The target is a DUF6881 domain-containing protein from Tenacibaculum maritimum, and the sequence used may represent one domain of it. Its binding site combines nonpolar strand residues, a proline-rich loop and an acidic helix.

Target sequence: MNYYKAKWLTATKEDPFRMIFEIGSDRFETRKIEFFERGLYGYAYNELEFNGTGLGTVPVPPIKEINESPEFEVEEITKSEFEFLWTLLIKNNTPNATEEDNS

Starting nanobody (VHH) sequence: QVQLVESGGGLVQAGGSLRLSCAASGFISSIGIMGWYRQAPGKEREFVAAITIRSGTTYYADSVKGRFTISRDNAKNTVYLQMNSLKPEDTAVYYCAVGIFRSRYSGGDYPYWGQGTQVTVSS

Residues are numbered sequentially along each chain, without an antibody numbering scheme. All structures and binding outcomes here came from calculation, and none from experiment.

In the starting model, the binder's CDR1 and framework met the target's Thr57–Pro61 loop, CDR2 reached target Glu65 and Glu68, and CDR3 lay against target Trp8, Phe21 and Phe72. This nanobody was the initial working design. Each design was made from, and compared with, the working design of the time.

## Design 1

Ala50Phe and Tyr59Ile in CDR2, with Arg102Phe in CDR3, were computed to be unfavorable. Binder Ala50 and Tyr59 had both packed against target Pro59, while Arg102 had formed a salt bridge with target Glu34. The variant had no reliable pose, so its contacts were unknown. Crowding by Phe50 or loss of the charge pair may have contributed.

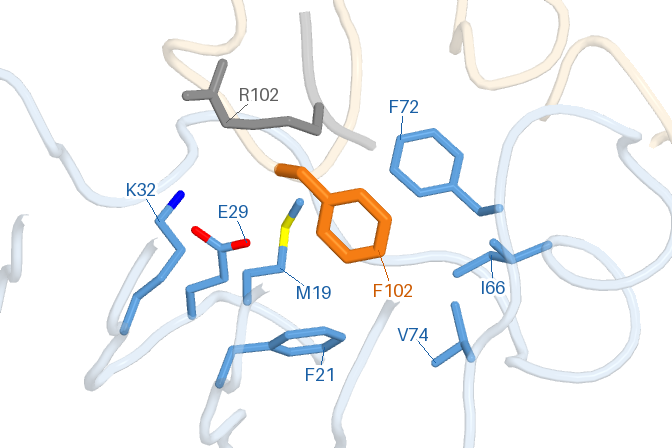
Arg102Phe with target Met19, Phe21, Lys32 and Phe72, showing the old side chain in gray, the new one in orange and target residues in blue. Throughout, dashed lines are the polar contacts of just the one model drawn; the text goes by what most predictions agree on, which may be fewer bonds.

## Design 2

The calculation strongly disfavored Ala50Val in CDR2 combined with Arg104Ile in CDR3. Binder Ala50 had rested on target Pro59, and Arg104 had paired with target Asp15, hydrogen-bonded to Thr10 and packed against Trp8. Isoleucine cannot supply those polar side-chain interactions, although the variant's placement was too uncertain to confirm a cause.

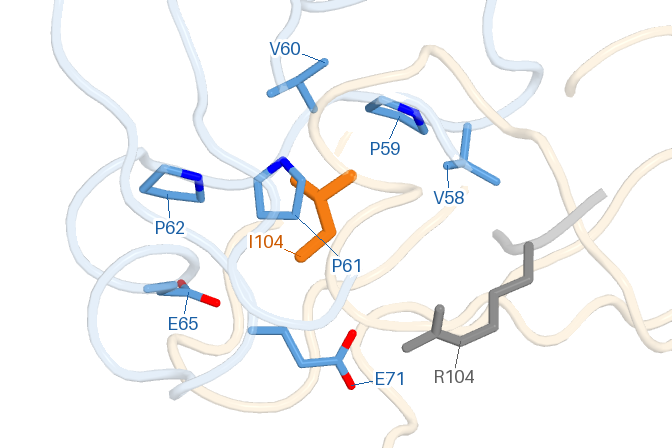
Arg104Ile, overlaid on the earlier pose, with target Val58 to Pro62.

## Design 3

The CDR3 edits Phe101Leu, Tyr105Arg and Ser106Lys were together disfavored by the calculation. Binder Phe101 had sat among target Phe21, Val60, Ile66 and Phe72, whereas Tyr105 and Ser106 had only grazed target Asp15 and Glu14, respectively. No dependable pose emerged. Leucine may have filled the hydrophobic patch less fully, and the added positive charges evidently did not rescue the combination.

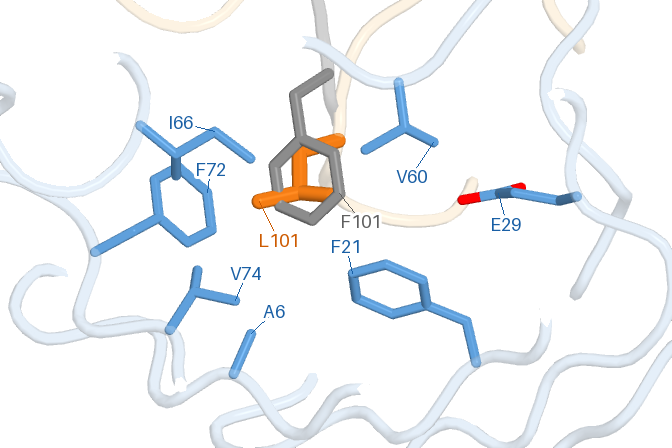
Phe101Leu with target Phe21, Val60, Ile66 and Phe72.

## Design 4

Thr52Tyr in CDR2 and Ser106Asn in CDR3 were computed to be highly unfavorable. The small hydroxyl side chain of binder Thr52 had hydrogen-bonded to target Glu65, while Ser106 had been peripheral. The variant could not be placed with confidence. Tyrosine carries its hydroxyl much farther from the backbone and plausibly could not preserve that bond.

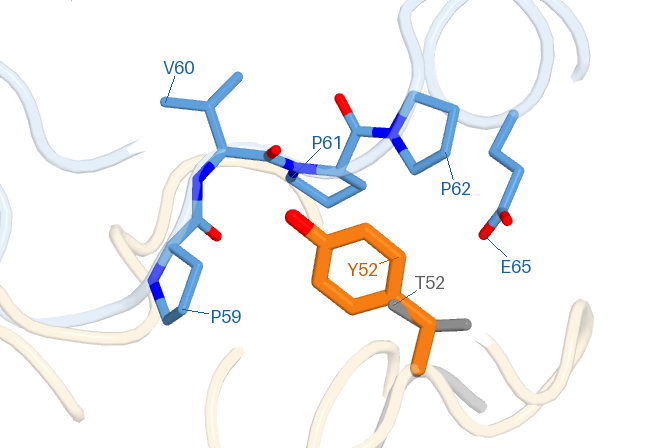
Thr52Tyr, overlaid on the earlier pose, with target Pro61, Pro62 and Glu65.

## Design 5

Ile33Leu in CDR1, with Arg104Tyr and Ser106Ile in CDR3, was strongly disfavored by the calculation. Binder Ile33 had packed against target Val58, Pro59 and Pro61. Leucine changed the branching of that side chain, and tyrosine removed the charge that had paired with target Asp15. Without a credible pose, these effects could not be separated.

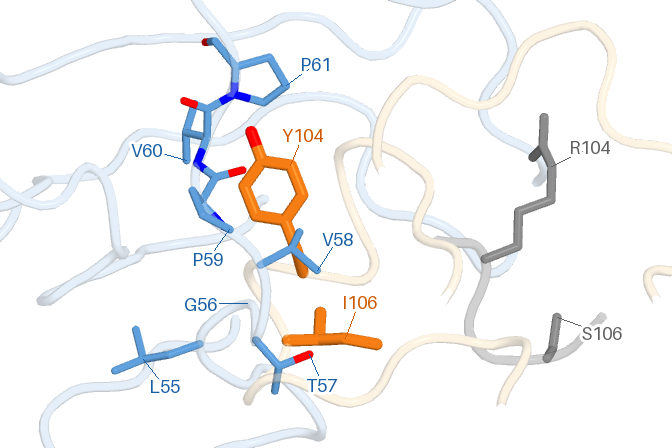
Arg104Tyr and Ser106Ile, overlaid on the earlier pose, with target Leu55 to Pro61.

## Design 6

The combination of Ile31Val and Ile33Pro in CDR1 with Arg102Pro in CDR3 was computed to be very unfavorable. Binder Ile31 had contacted target Phe72, Ile33 the proline-rich loop, and Arg102 target Trp8, Pro16, Phe72 and Glu34. All the replacements were smaller, and proline also restricts the backbone. The pose became uncertain, and no single edit could be held responsible.

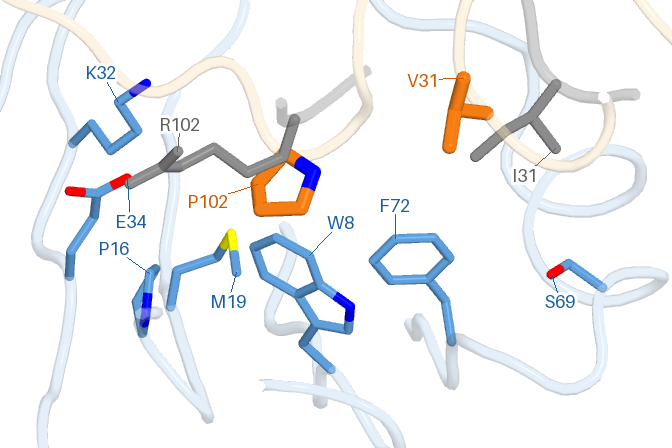
Arg102Pro and Ile31Val with target Trp8, Pro16, Glu34 and Phe72.

## Design 7

The calculation disfavored Ile33Thr in CDR1 together with Ser103Phe and Tyr105His in CDR3. Binder Ser103 and Tyr105 had only brushed target Trp8 and Asp15, respectively. Threonine kept the branching of Ile33 but offered a smaller, more polar surface to target Val58 and its neighboring prolines. This mismatch remained conjecture because no trustworthy pose was obtained.

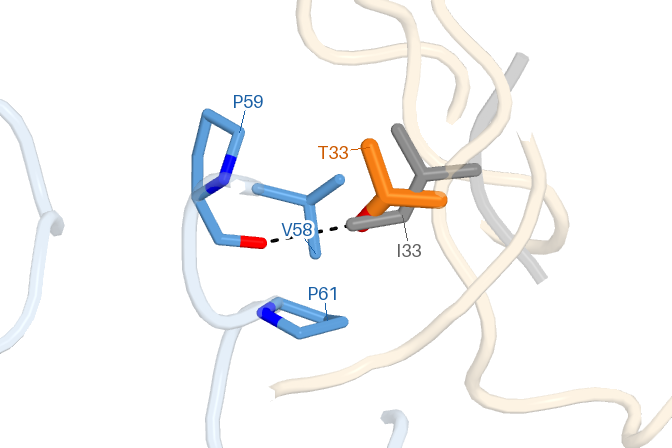
Ile33Thr with target Val58, Pro59 and Pro61.

## Design 8

Ile33Ala in CDR1 and Gly99Arg in CDR3 were computed to be markedly unfavorable. Alanine removed most of the side chain that had covered target Val58, Pro59 and Pro61, while arginine added bulk and charge where glycine had just reached target Val58. The binding mode was unresolved, but both changes seemed poorly suited to this nonpolar surface.

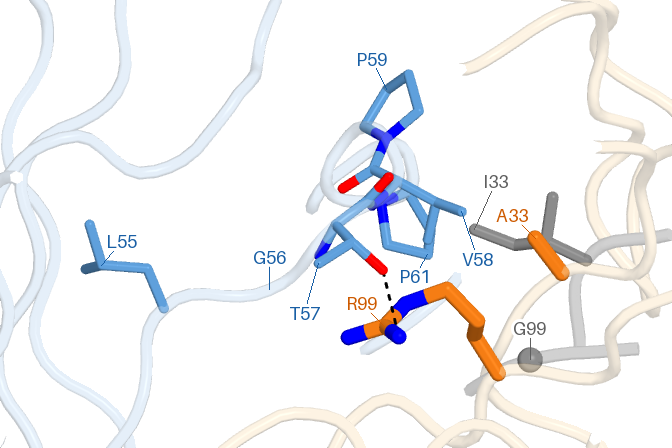
Gly99Arg and Ile33Ala with target Leu55 to Pro59 and Pro61.

## Design 9

Tyr59Thr in CDR2, alongside Arg104His and Ser106Pro in CDR3, was heavily disfavored by the calculation. The ring of binder Tyr59 had lain against target Arg27 and Pro59, and threonine probably lacked that reach. Histidine, short and mostly neutral, was also an unlikely substitute in the salt bridge to target Asp15. No reliable pose was available to test either explanation.

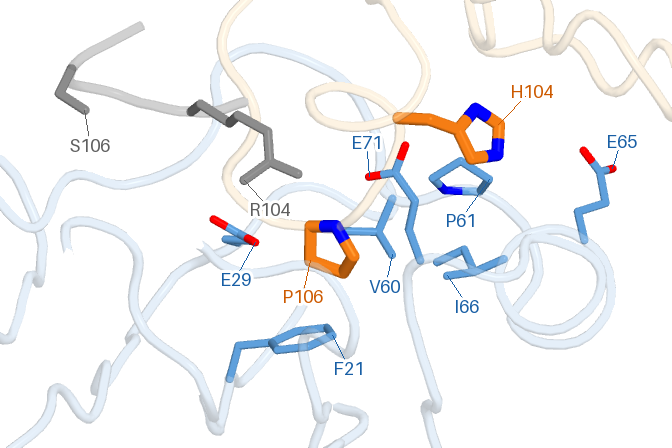
Arg104His and Ser106Pro, overlaid on the earlier pose, with target Phe21, Val60, Glu65 and Ile66.

## Design 10

Ser55Gly in CDR2 and Ala97Ile at the base of CDR3 were computed to be highly favorable, and this variant became the working design. Binder Ser55 had packed against and hydrogen-bonded to target Glu65; glycine kept a hydrogen bond through its backbone. Ala97 had made no consistent contact, whereas isoleucine reached target Val58, plausibly extending the hydrophobic interface. Neither edit was tested alone.

Elsewhere, binder Ser29 gained a hydrogen bond to target Glu71, and Ser103 gained packing and a hydrogen bond at target Gly54. Binder Arg102 was no longer close to the like charge of target Lys32, while Arg104 lost its contacts with target Trp8 and the Thr10 backbone.

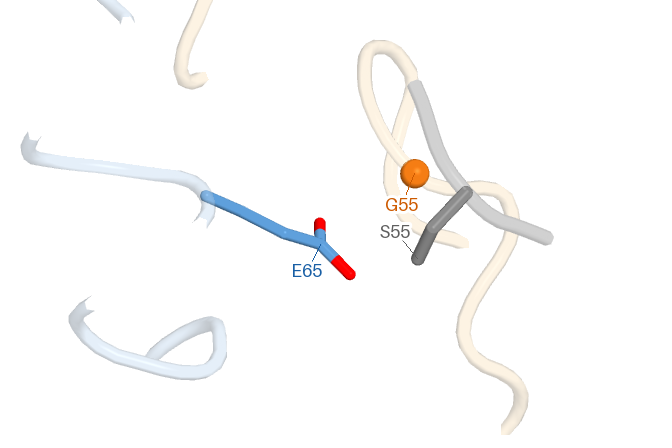
Ser55Gly with target Glu65.

## Design 11

The calculation strongly disfavored Ile33Val in CDR1 paired with Gly55Pro in CDR2. Valine shortened the side chain lying on target Val58 and Pro59. Proline has no backbone NH and could not donate the hydrogen bond that binder Gly55 had presumably supplied to target Glu65. The variant's position on the target was left uncertain.

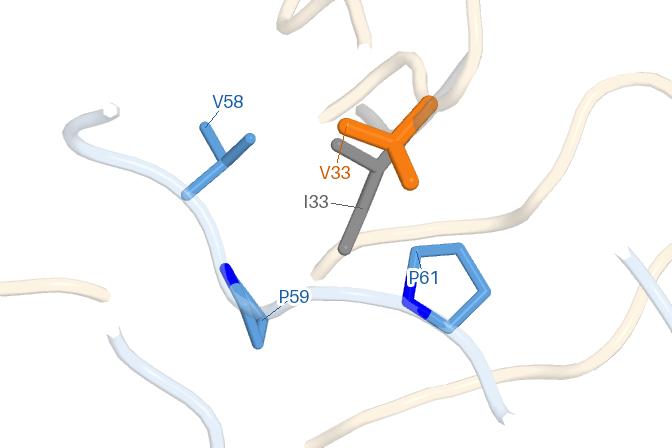
Ile33Val with target Val58, Pro59 and Pro61.

## Design 12

Ser29Phe and Ser30Thr in CDR1, with Arg54Leu in CDR2, were computed to be unfavorable. Binder Phe29 packed against target Glu71 in place of serine's hydrogen bond, and Thr30 turned a marginal contact into hydrogen bonds with that glutamate. However, Leu54 scarcely reached target Glu68, where arginine had provided packing, a hydrogen bond and a salt bridge. Binder Ser103 also lost its packing on target Gly54, and Tyr105 its hydrogen bond to target Glu71. The losses apparently outweighed the gains.

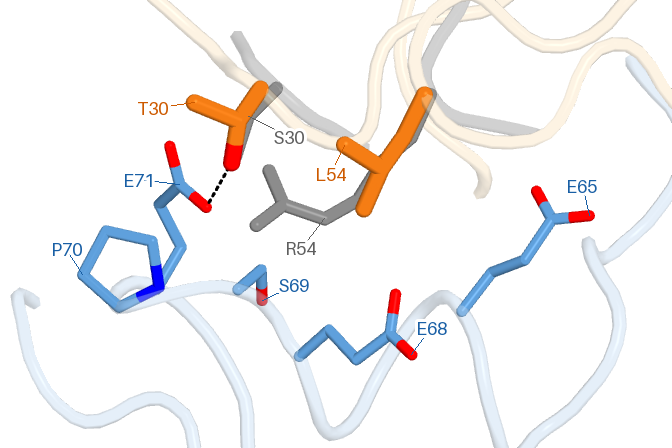
Arg54Leu and Ser30Thr with target Glu65, Glu68 and Glu71.

## Design 13

Gly55Tyr in CDR2 and Gly99Lys in CDR3 were sharply disfavored by the calculation. The binder's glycines had lain beside target Glu65 and Val58, respectively, and the variant yielded no convincing pose. Large side chains may have crowded these sites or altered the loop conformations.

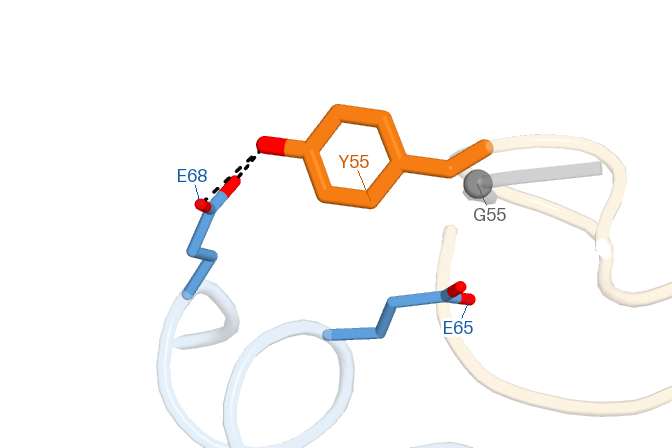
Gly55Tyr with target Glu65 and Glu68.

## Design 14

Ser29Tyr in CDR1 with Arg102Lys in CDR3 was computed to be roughly neutral, and the working design was retained. Binder Tyr29 exchanged a hydrogen bond for packing against target Glu71. Lys102 made only glancing contacts, giving up arginine's salt bridge to target Glu34 and its packing on Trp8, Pro16 and Met19. Binder Tyr105 also lost its contacts with target Trp8 and Glu71. These losses did not explain the unchanged outcome, but suggested that Arg102 was replaceable.

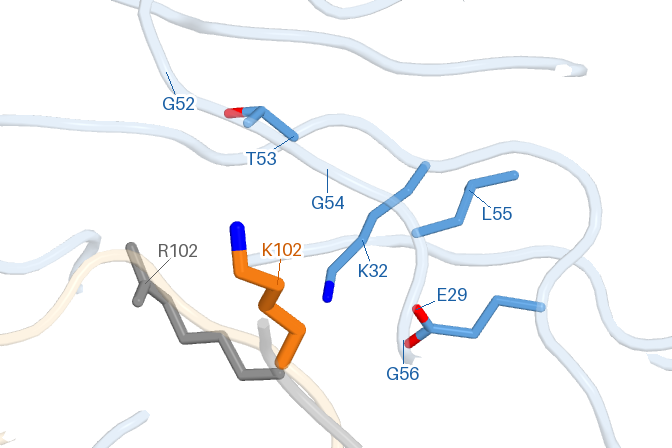
Arg102Lys with target Lys32 and Gly52 to Gly56.

## Design 15

Ser30Ile in CDR1, Thr52Arg in CDR2 and Ile100Thr in CDR3 were computed to be very unfavorable. Binder Ser30 and Ile100 had been marginal, but Thr52 had packed against target Pro61 and hydrogen-bonded to Glu65. No dependable pose was found. Despite its complementary charge, arginine may have been too large for this position, as tyrosine may have been in design 4.

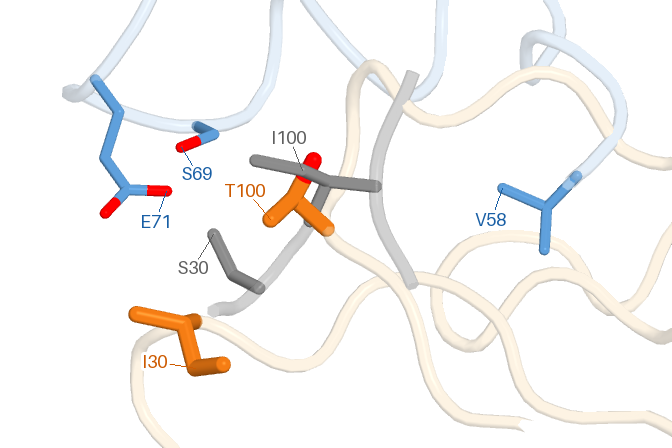
Ser30Ile and Ile100Thr, overlaid on the earlier pose, with target Val58, Ser69 and Glu71.

## Design 16

The calculation strongly disfavored Ser30Thr in CDR1 combined with Phe101Tyr and Ser103Ile in CDR3. Tyrosine added a hydroxyl to the ring that had occupied the target's hydrophobic patch, and isoleucine removed the hydroxyl from a residue that had hydrogen-bonded to the target Gly54 backbone. Either polarity mismatch could have mattered, though the pose was too uncertain to tell.

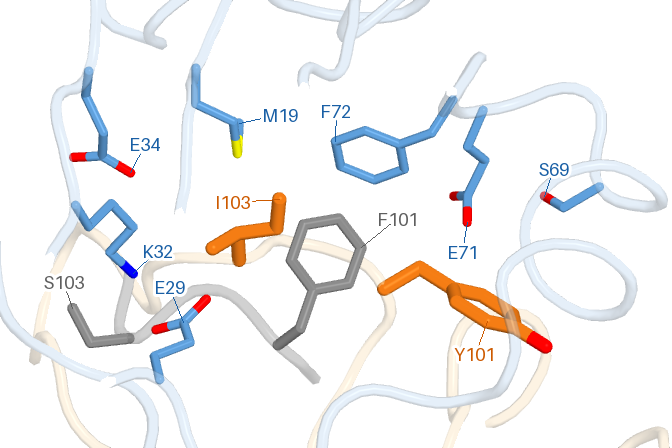
Phe101Tyr and Ser103Ile, overlaid on the earlier pose, with target Met19, Lys32, Glu34 and Phe72.

## Design 17

Arg54Met in CDR2, with Arg102Pro and Ser103Asn in CDR3, was computed to be favorable and became the working design. Binder Met54 gave up the salt bridge to target Glu68 but packed against both Glu65 and Glu68, which leucine had hardly reached. Pro102 lost the salt bridge to target Glu34 and packed against Trp8, Met19 and Phe72. Asn103 kept serine's hydrogen bond to the target Gly54 backbone, added bonds to Lys32 and the Leu55 backbone, and packed against Gly56. Binder Phe101 additionally reached target Ala6, while Ser29 lost its bond to target Glu71.

Nonpolar packing and the amide's wider hydrogen bonding plausibly compensated for the lost charges. Arg102Pro had also appeared in the disfavored design 6, so its value may have depended on the accompanying residues.

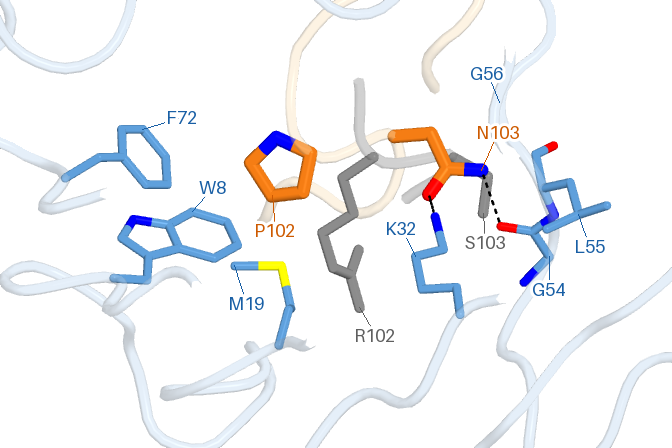
Arg102Pro and Ser103Asn with target Trp8, Met19, Lys32, Gly54 to Gly56 and Phe72.

## Final design and target preferences

Design 17 was the best overall, carrying Arg54Met, Ser55Gly, Ala97Ile, Arg102Pro and Ser103Asn. The calculation strongly favored it over the starting nanobody, although its interface was predicted with only moderate confidence.

Final sequence: QVQLVESGGGLVQAGGSLRLSCAASGFISSIGIMGWYRQAPGKEREFVAAITIMGGTTYYADSVKGRFTISRDNAKNTVYLQMNSLKPEDTAVYYCIVGIFPNRYSGGDYPYWGQGTQVTVSS

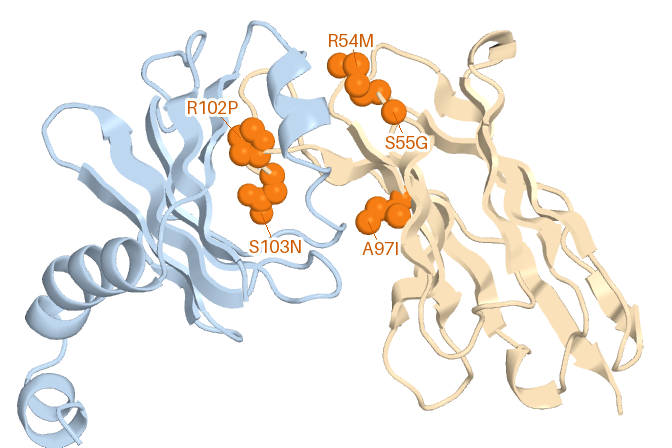
The final complex, with the target in pale blue, the binder in pale orange and side chains that differ from the start as orange spheres.

The predictions favored a nonpolar center. Binder Phe101 filled the patch formed by target Ala6, Phe21, Val60, Ile66 and Phe72, with Pro102 and Ile31 packing alongside. Binder Ile33, Ile97, Phe47 and Tyr59 supplied aliphatic and aromatic cover for target Val58 and Pro59.

Around this center, the predictions favored compact hydrogen-bonding residues. Binder Thr52, Gly55 and Thr57 engaged target Glu65, with the flexible Met54 lying along the helix. In CDR3, Asn103 bonded to target Lys32 and the nearby loop backbone, Ser106 bonded to target Asp15, and Arg104 now supplied the positive partner for target Glu34.

The calculations argued against replacing binder Ile33, Phe101 or Arg104, placing bulky residues at binder positions 50, 52, 55 or 99, and introducing proline at 55. Because every design combined several edits, these preferences remained inferences about individual positions.